# Side-chain replacements in a nanobody modelled against a DUF6876 domain-containing protein

Target, a DUF6876 domain-containing protein: MQENIKQELEENLPNFHGTENYYRHSIGNFIYTDGVKYLAEKAQCYWLLDVVGSYQYLEEVKKVPFQLWELITEKDQTAVVTMKEDSDMPDIIKQKLPYTDFPLEKIRLYLVDNVLMLTSEY

Starting nanobody (VHH): QVQLVESGGGLVQAGGSLRLSCAASGSISSSNFVGWYRQAPGKQRELVAAIISDGRTSYADSVKGRFTISRDNAKNTVYLQMNSLKPGDTAVYYCNLIEFGSPSSKGYWGQGTQVTVSS

Backbone model:
């Protein structure tokens, strides 16, 4: 069952290149794209948007104009969410999660000008 | 399922202090986000203070330096210490606890407590 969801995500996520609509997320007061909405619904990961949003209340996060957010899952169903300014920069945020059933091993999102998007939508 | 009950609201003169409490019916040690919101008549609800999952705190500019959020996991209670109160702080105050996790976050709200600051 989770394998079917994983395959569907892998097939469809790269197809998001822009967005027709914007959606508002209350925690952190940011907006997100059609691609992020698809991900959140299909992978049941609105909690990840909550994590991203909760950190926007910190000055050291909010002041970063391009935020690279990453979720990395482990075989023991633990995970880590990180944020950095660029792929080759040190983590500004590193939060461990004790459990997730997120279906992919890794997902990367960008928060740019208060818009959360898939990397394919950037 | 966690139920939240706020208390400590009331009528206070400007310059005074109040301490709001939010008592939880279960453990709050797993909460990743703890917030106090307020809503005045005719205005949108706004976040006043928060404790982020890494223990750092955040405050709205309008209350910074006057309000302090804290949590006591042993008592399953969240507090908002409000000092130097102004009439503009008049609102219903709500506590919010969120536990982040798959498939969805578990969020809990109290019913609110009224704070009224007279001039």
């Amino acid at each position: 069952m989770q394998e079917n969801i994983k395959q569907e995500l892998e097939e469809n996520l790269p197809n998001f290149h822009g967005t027709e609509n914007y959606y508002r997320h209350s925690i952190g007061n940011f907006i997100y794209t059609d691609g992020v909405k698809y991900l959140a619904e299909k992978a049941q990961c609105y909690w990840l948007l909550d994590v991203v949003g909760s950190y926007q209340y910190l000055e050291e996060v909010k002041k970063v104009p391009f935020q690279l957010w990453e979720l990395i899952t482990e075989k023991d169903q633990t995970a880590v969410v990180t944020m950095k300014e660029d792929s080759d920069m040190p983590d500004i945020i590193k939060q461990k999660l004790p459990y997730t059933d997120f279906p992919l091993e890794k997902i990367r999102l960008y928060l740019v000008d208060n818009v959360l998007m898939l990397t394919s939508e950037y | 399922q966690v139920q939240l009950v706020e208390s400590g609201g009331g009528l206070v003169q400007a310059g005074g202090s109040l301490r709001l409490s939010c008592a939880a019916s279960g453990s709050i040690s797993s909460s990743n986000f703890v917030g106090w919101y307020r809503q005045a008549p005719g205005k949108q609800r706004e976040l006043v203070a928060a404790i982020i999952s890494d223990g750092r705190t955040s405050y709205a500019d309008s209350v910074k330096g006057r309000f302090t959020i804290s949590r006591d996991n042993a008592k399953n209670t969240v507090y908002l210490q409000m000092n130097s109160l102004k009439p503009g702080d008049t609102a219903v105050y709500y506590c919010n606890l969120i536990e982040f996790g798959s498939p969805s976050s578990k969020g809990y709200w109290g019913q609110g407590t009224q704070v009224t600051v007279s001039s």

The target site comprises a helical surface (W47, D50, V51, S54, Y55, Y57, E60), strand residues (I92, I93, Q95, K96, L97) and loop residues (I27, Q44, L58, P98 to D101). Numbering is sequential along each chain and follows no antibody scheme. All structures and outcomes here are computed, and none reflects a measured affinity. Each variant is built on, and compared with, the best design so far, called the template.

## CDR3 and CDR2 along the helical surface

For the binder replacements S53->R/G101->I/P103->R, the predicted effect is negative. In the template, binder S53 hydrogen-bonds to target Y55 and Q95, G101 grazes target W47, and P103 rests against target Q44. The variant cannot be placed reliably. Three larger side chains may crowd the interface, but their effects are inseparable.

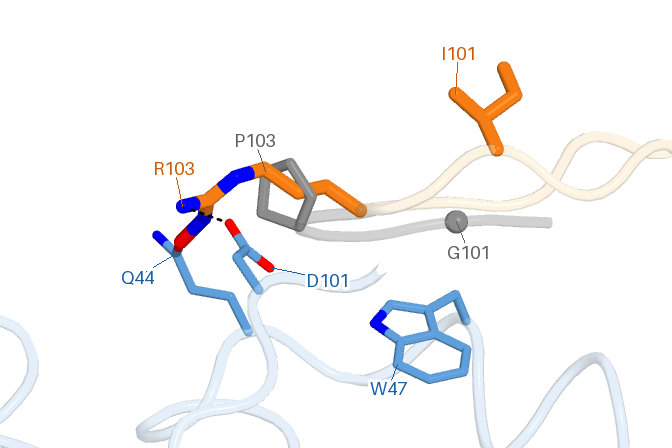
Binder P103->R and G101->I near target Q44, W47 and D101, with old side chains gray, new ones orange and target residues blue. In every panel, a dashed line is a polar contact in that particular model; the text goes by what most predictions agree on, which may be fewer bonds.

F100->L, alone in CDR3, reduces predicted binding. The phenyl ring lies across target D50, V51 and S54, whereas leucine reaches only V51. Binder I98 gains contacts with target I27 and D50, which do not make up the loss. Both side chains are hydrophobic, so the size and flat shape of phenylalanine probably matter.

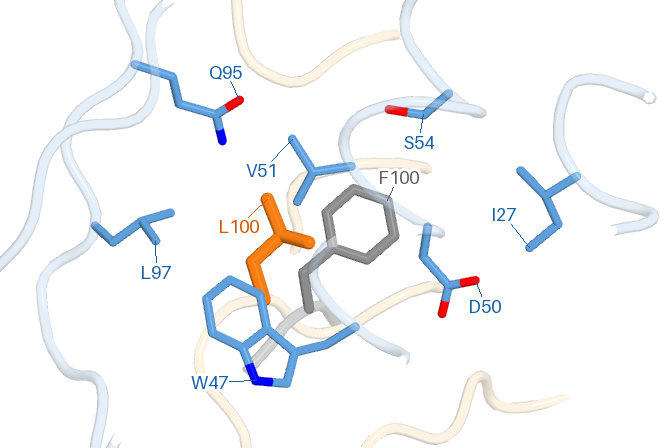
Binder F100->L among target I27, W47, D50, V51, S54, Q95 and L97.

With I52->T in CDR2, predicted binding is much stronger, and this variant becomes the template. Threonine keeps isoleucine's contacts with target Y55 and L58, and the gains appear nearby: binder S31 hydrogen-bonds to target Q95, binder S53 packs against Q95, and binder D54 meets target Y55. A shorter side chain, still branched, may let the surrounding loops settle closer to the target.

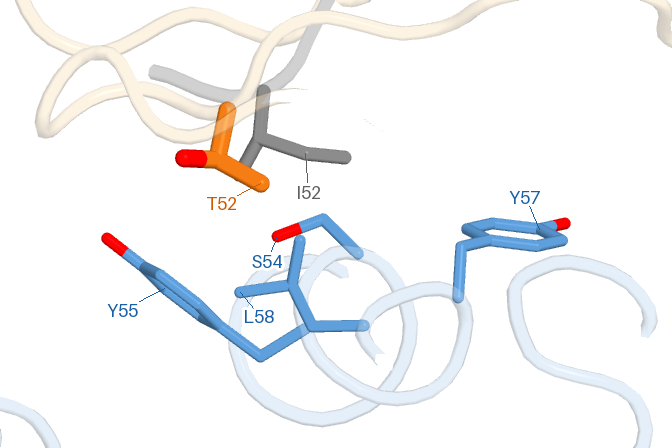
Binder I52->T beside target S54, Y55, Y57 and L58.

D54->S/R56->G/G101->P scores below the new template. Binder R56 packs against target L58, forms a salt bridge with E60 and hydrogen-bonds to the I92 backbone, while glycine merely brushes L58. Binder S54 adds a backbone hydrogen bond to target Y55, and P101 contacts target W47 and Y99, although binder P103 leaves target Q44. Losing the arginine plausibly outweighs these gains, but that replacement is not isolated.

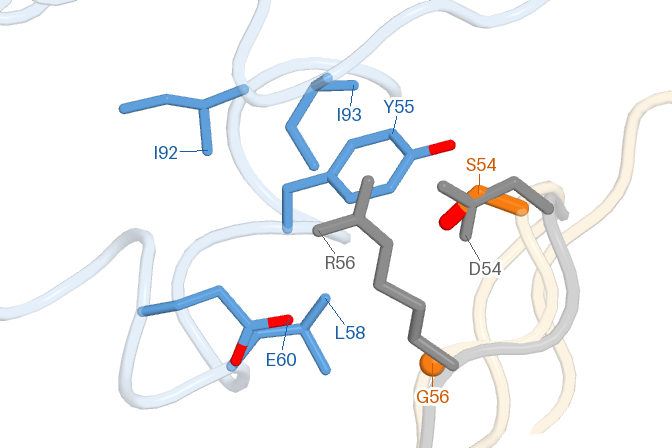
Binder D54->S and R56->G near target Y55, L58, E60, I92 and I93.

## The flanks of the site, from target Y57 to W47 and Q95

S58->W/G101->F/P103->N is expected to hurt binding greatly. In the template, binder S58 lies against target Y57 and hydrogen-bonds to its backbone, while G101 and P103 sit by target W47 and Q44. The variant's position is uncertain. Aromatic rings may be too bulky where serine and glycine fit.

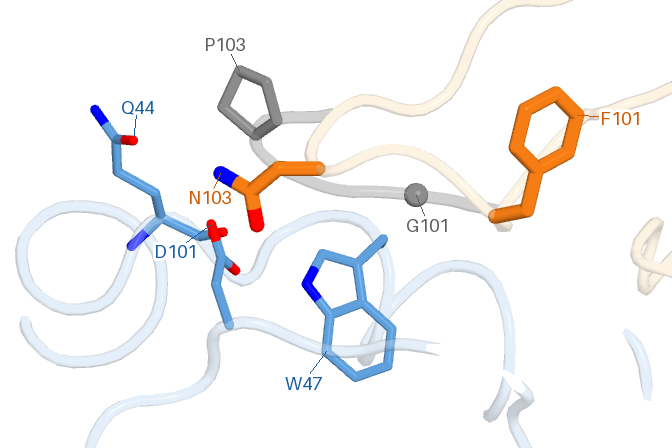
Binder P103->N and G101->F near target Q44, W47 and D101, with the variant superimposed on the template's pose.

Predicted binding is much weaker for S31->I/S58->T/F100->L, and no dependable complex emerges. Isoleucine lacks the hydroxyl available to binder S31 for bonding to target Q95, and threonine adds a methyl group at the contact with target Y57. Leucine at binder position 100 is already unfavorable alone in the starting design, so it probably contributes here.

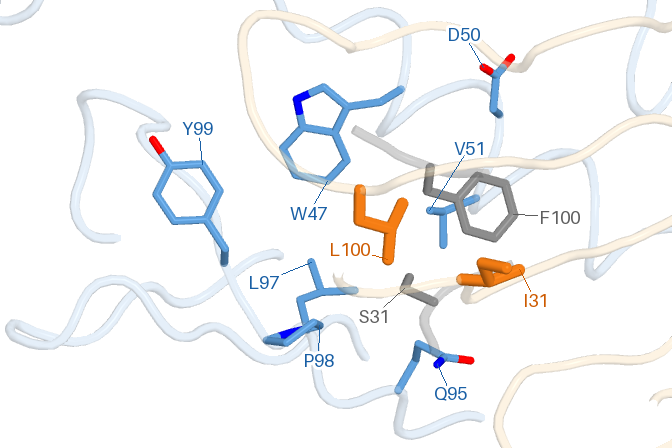
Binder F100->L and S31->I near target W47, D50, V51, Q95, L97, P98 and Y99.

## Target D50, the adjoining helix face and the strand

R56->Y/F100->Y/S105->D scores far below the template. Binder Y56 packs against target Y55, L58 and I93 but lacks the E60 salt bridge. Binder Y100 hydrogen-bonds to target S54 and touches V51, Q95 and L97, giving up D50. Binder D105 loses serine's hydrogen bond to target D50, perhaps because the carboxylates repel.

Elsewhere, binder S31 gains target K96 and P98, and binder D54 trades target Y55 for Q95, while binder T52 and S53 lose packing. This shift toward the strand suggests that new contacts need not compensate for those displaced.

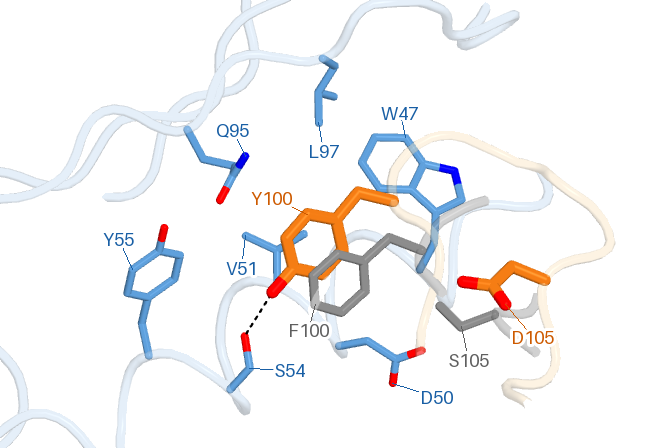
Binder F100->Y and S105->D near target W47, D50, V51, S54, Y55, Q95 and L97.

The predicted effect of R56->I/T57->V/F100->N is strongly negative, with no reliable pose. Binder T57 only skims target L58, so the other replacements are likelier causes. Isoleucine cannot pair with target E60, and the small, polar asparagine seems a poor substitute for a ring covering target V51.

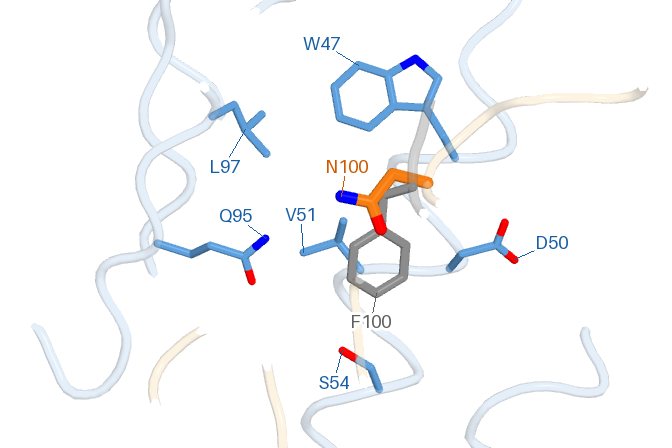
Binder F100->N near target W47, D50, V51, S54, Q95 and L97, with the variant overlaid on the template's pose.

S31->V/D54->S/S58->E sharply reduces predicted binding. The three original binder residues contact target Q95, Y55 and Y57, respectively, but the variant's contacts cannot be established. Valine has no hydroxyl to offer Q95, and glutamate may be unwelcome near the acidic target residues E59 and E60.

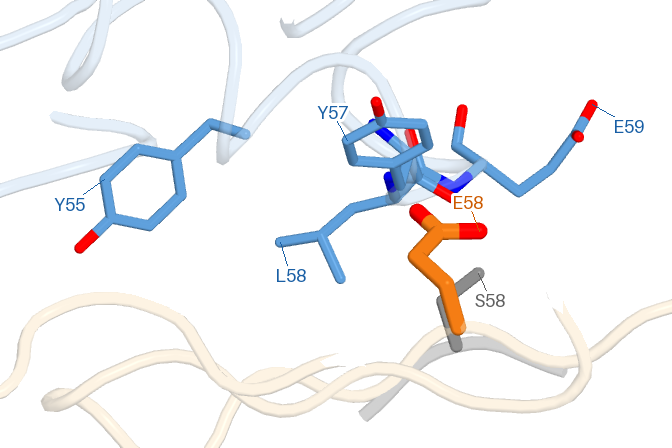
Binder S58->E near target Y55, Y57, L58 and E59, with the variant placed on the template's pose.

For S30->L/R56->M/F100->R, predicted binding is much weaker and the pose is unresolved. Binder S30 makes only marginal contact with target P98. Methionine retains much of the length of binder R56 without the charge that pairs with target E60. Arginine at binder position 100 could in principle pair with target D50, but it would also put a charge beside the nonpolar V51.

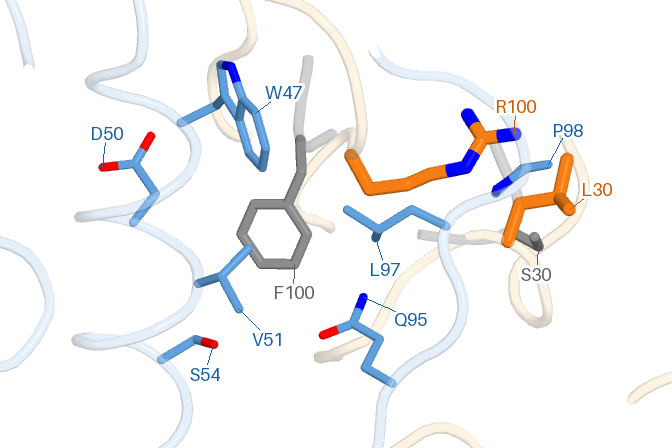
Binder F100->R and S30->L near target W47, D50, V51, S54, Q95, L97 and P98.

## The contacts around target Y55

D54->M/G101->F/S105->K scores far below the template and cannot be positioned with confidence. All three side chains grow, at binder positions facing target Y55, W47 and D50, respectively. Lysine might seem a natural partner for D50, but if it offers any benefit in place of serine's short hydrogen bond, this combination hides it.

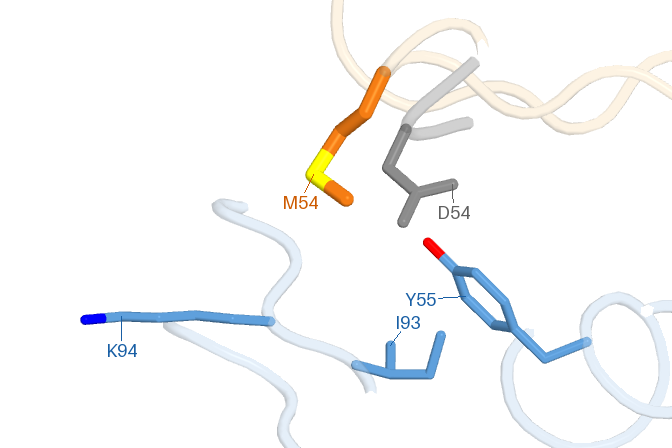
Binder D54->M near target Y55, I93 and K94.

A large negative effect is predicted for F33->Y/D54->H/F100->I, which yields no trustworthy placement. In the template, binder F33 covers target S54 and Y57, binder F100 meets S54 too, and binder D54 touches target Y55. Adding a hydroxyl to one ring while removing the other may disturb their joint fit to the helix, although histidine could also contribute.

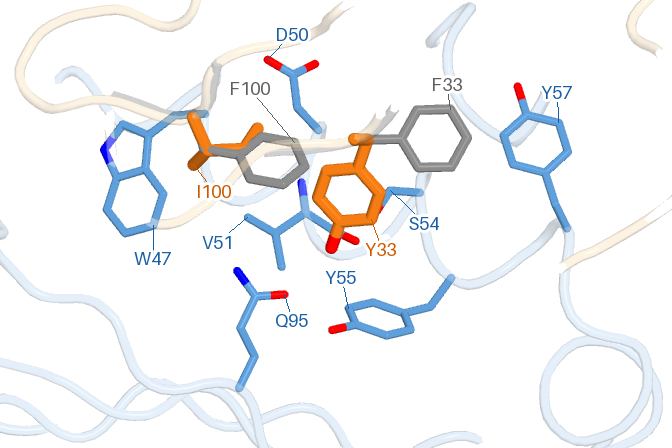
Binder F33->Y and F100->I near target W47, D50, V51, S54, Y55, Y57 and Q95, with the variant superimposed on the template's pose.

D54->L/R56->I/S105->H is expected to hurt binding. Binder L54 contacts target Q95 instead of Y55. Binder I56 packs against target Y55 and L58 without arginine's polar bonds, and binder H105 meets target Y46 instead of D50. Binder L47 also loses target Y57, and T52 loses Y55 and L58. The nanobody appears to shift, gaining less from its new packing than it gives up.

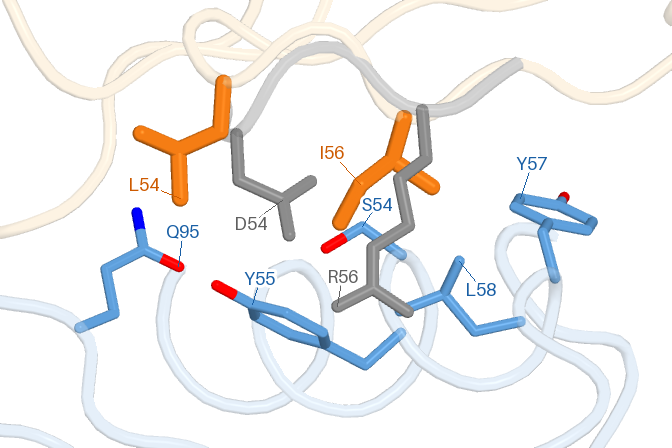
Binder R56->I and D54->L near target S54, Y55, Y57, L58 and Q95, with the template overlaid on the variant's pose.

## The CDR3 tip and target W47 to D101

With S53->W/D54->V/S102->N, predicted binding is greatly reduced and the binding mode is uncertain. In the template, binder S53 hydrogen-bonds to target Q95, binder D54 rests on target Y55, and S102 hydrogen-bonds to target D101. Asparagine can still donate a hydrogen bond, whereas tryptophan may be too large beside Q95, though neither is tested alone.

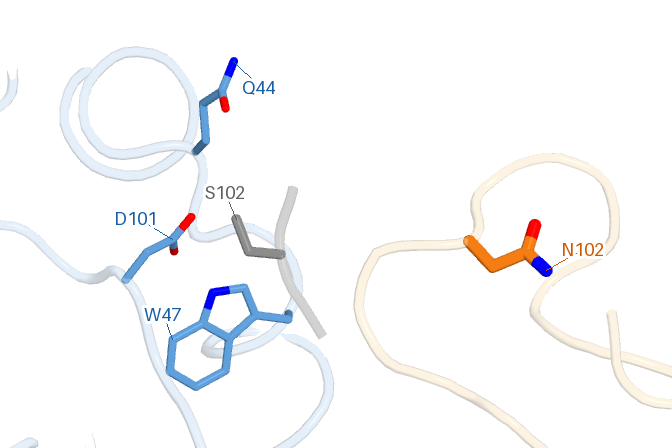
Binder S102->N near target Q44, W47 and D101, with the variant placed on the template's pose.

Y59->G/S102->P/G107->Q greatly improves predicted binding and becomes the template. Binder P102 exchanges serine's hydrogen bond to target D101 for packing against target W47, Y99, T100 and D101. Its compact ring plausibly suits this aromatic patch and may stiffen CDR3. Binder S58 and P103 lose their packing against target Y57 and Q44.

Binder positions 59 and 107 make no consistent target contact before or after. Proline is therefore the likeliest contributor, but indirect effects of the other replacements cannot be excluded.

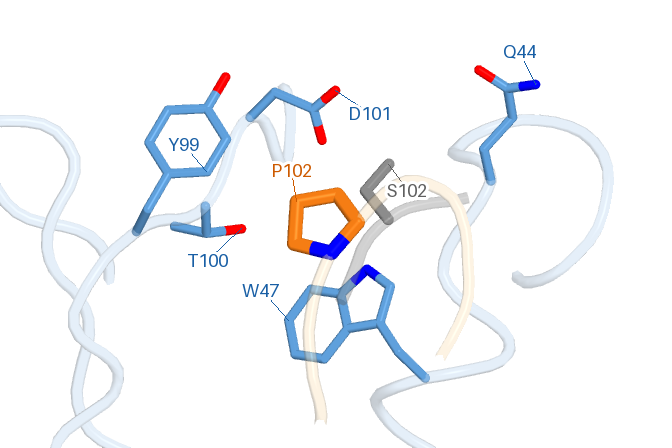
Binder S102->P among target Q44, W47, Y99, T100 and D101.

## The complete interface

The best design overall carries I52->T/Y59->G/S102->P/G107->Q. It scores far above the starting nanobody, and its interface is predicted with confidence.

Final sequence: QVQLVESGGGLVQAGGSLRLSCAASGSISSSNFVGWYRQAPGKQRELVAAITSDGRTSGADSVKGRFTISRDNAKNTVYLQMNSLKPGDTAVYYCNLIEFGPPSSKQYWGQGTQVTVSS

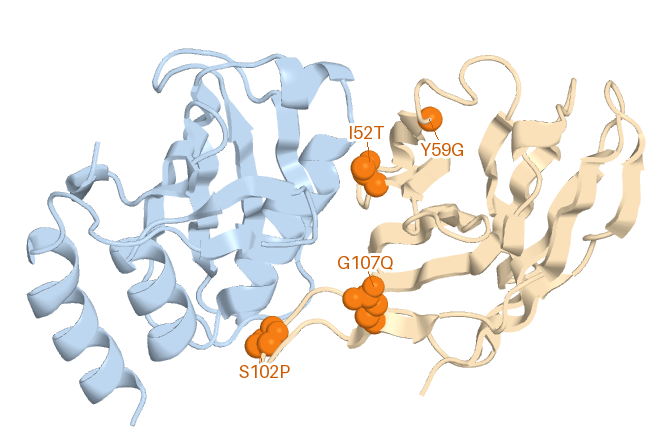
The final complex, with the target pale blue, the binder pale orange and side chains that differ from the start as orange spheres.

The predictions favor a binder that covers the helical surface with phenylalanines: F100 over target D50, V51 and S54, and F33 over target S54 and Y57. Framework L47 also meets target Y57, and binder I98 reaches target I27. Against target Y55 and L58, threonine is preferred to isoleucine at binder position 52, with binder D54 adding packing and a backbone hydrogen bond to Y55. Proline at binder position 102 appears to suit the patch around target W47 and Y99.

The favored polar contacts come from binder S31 and S53 to target Q95, from binder S105 to target D50, and from the long, positive R56 to target E60 and the I92 backbone.

The predictions argue against shrinking F100, removing the charge at binder position 56, and adding bulk at binder positions 31, 53, 54, 58, 101 or 105. Only the preferences for T52 over isoleucine and F100 over leucine rest on single replacements. The others are inferred from combinations and are less certain.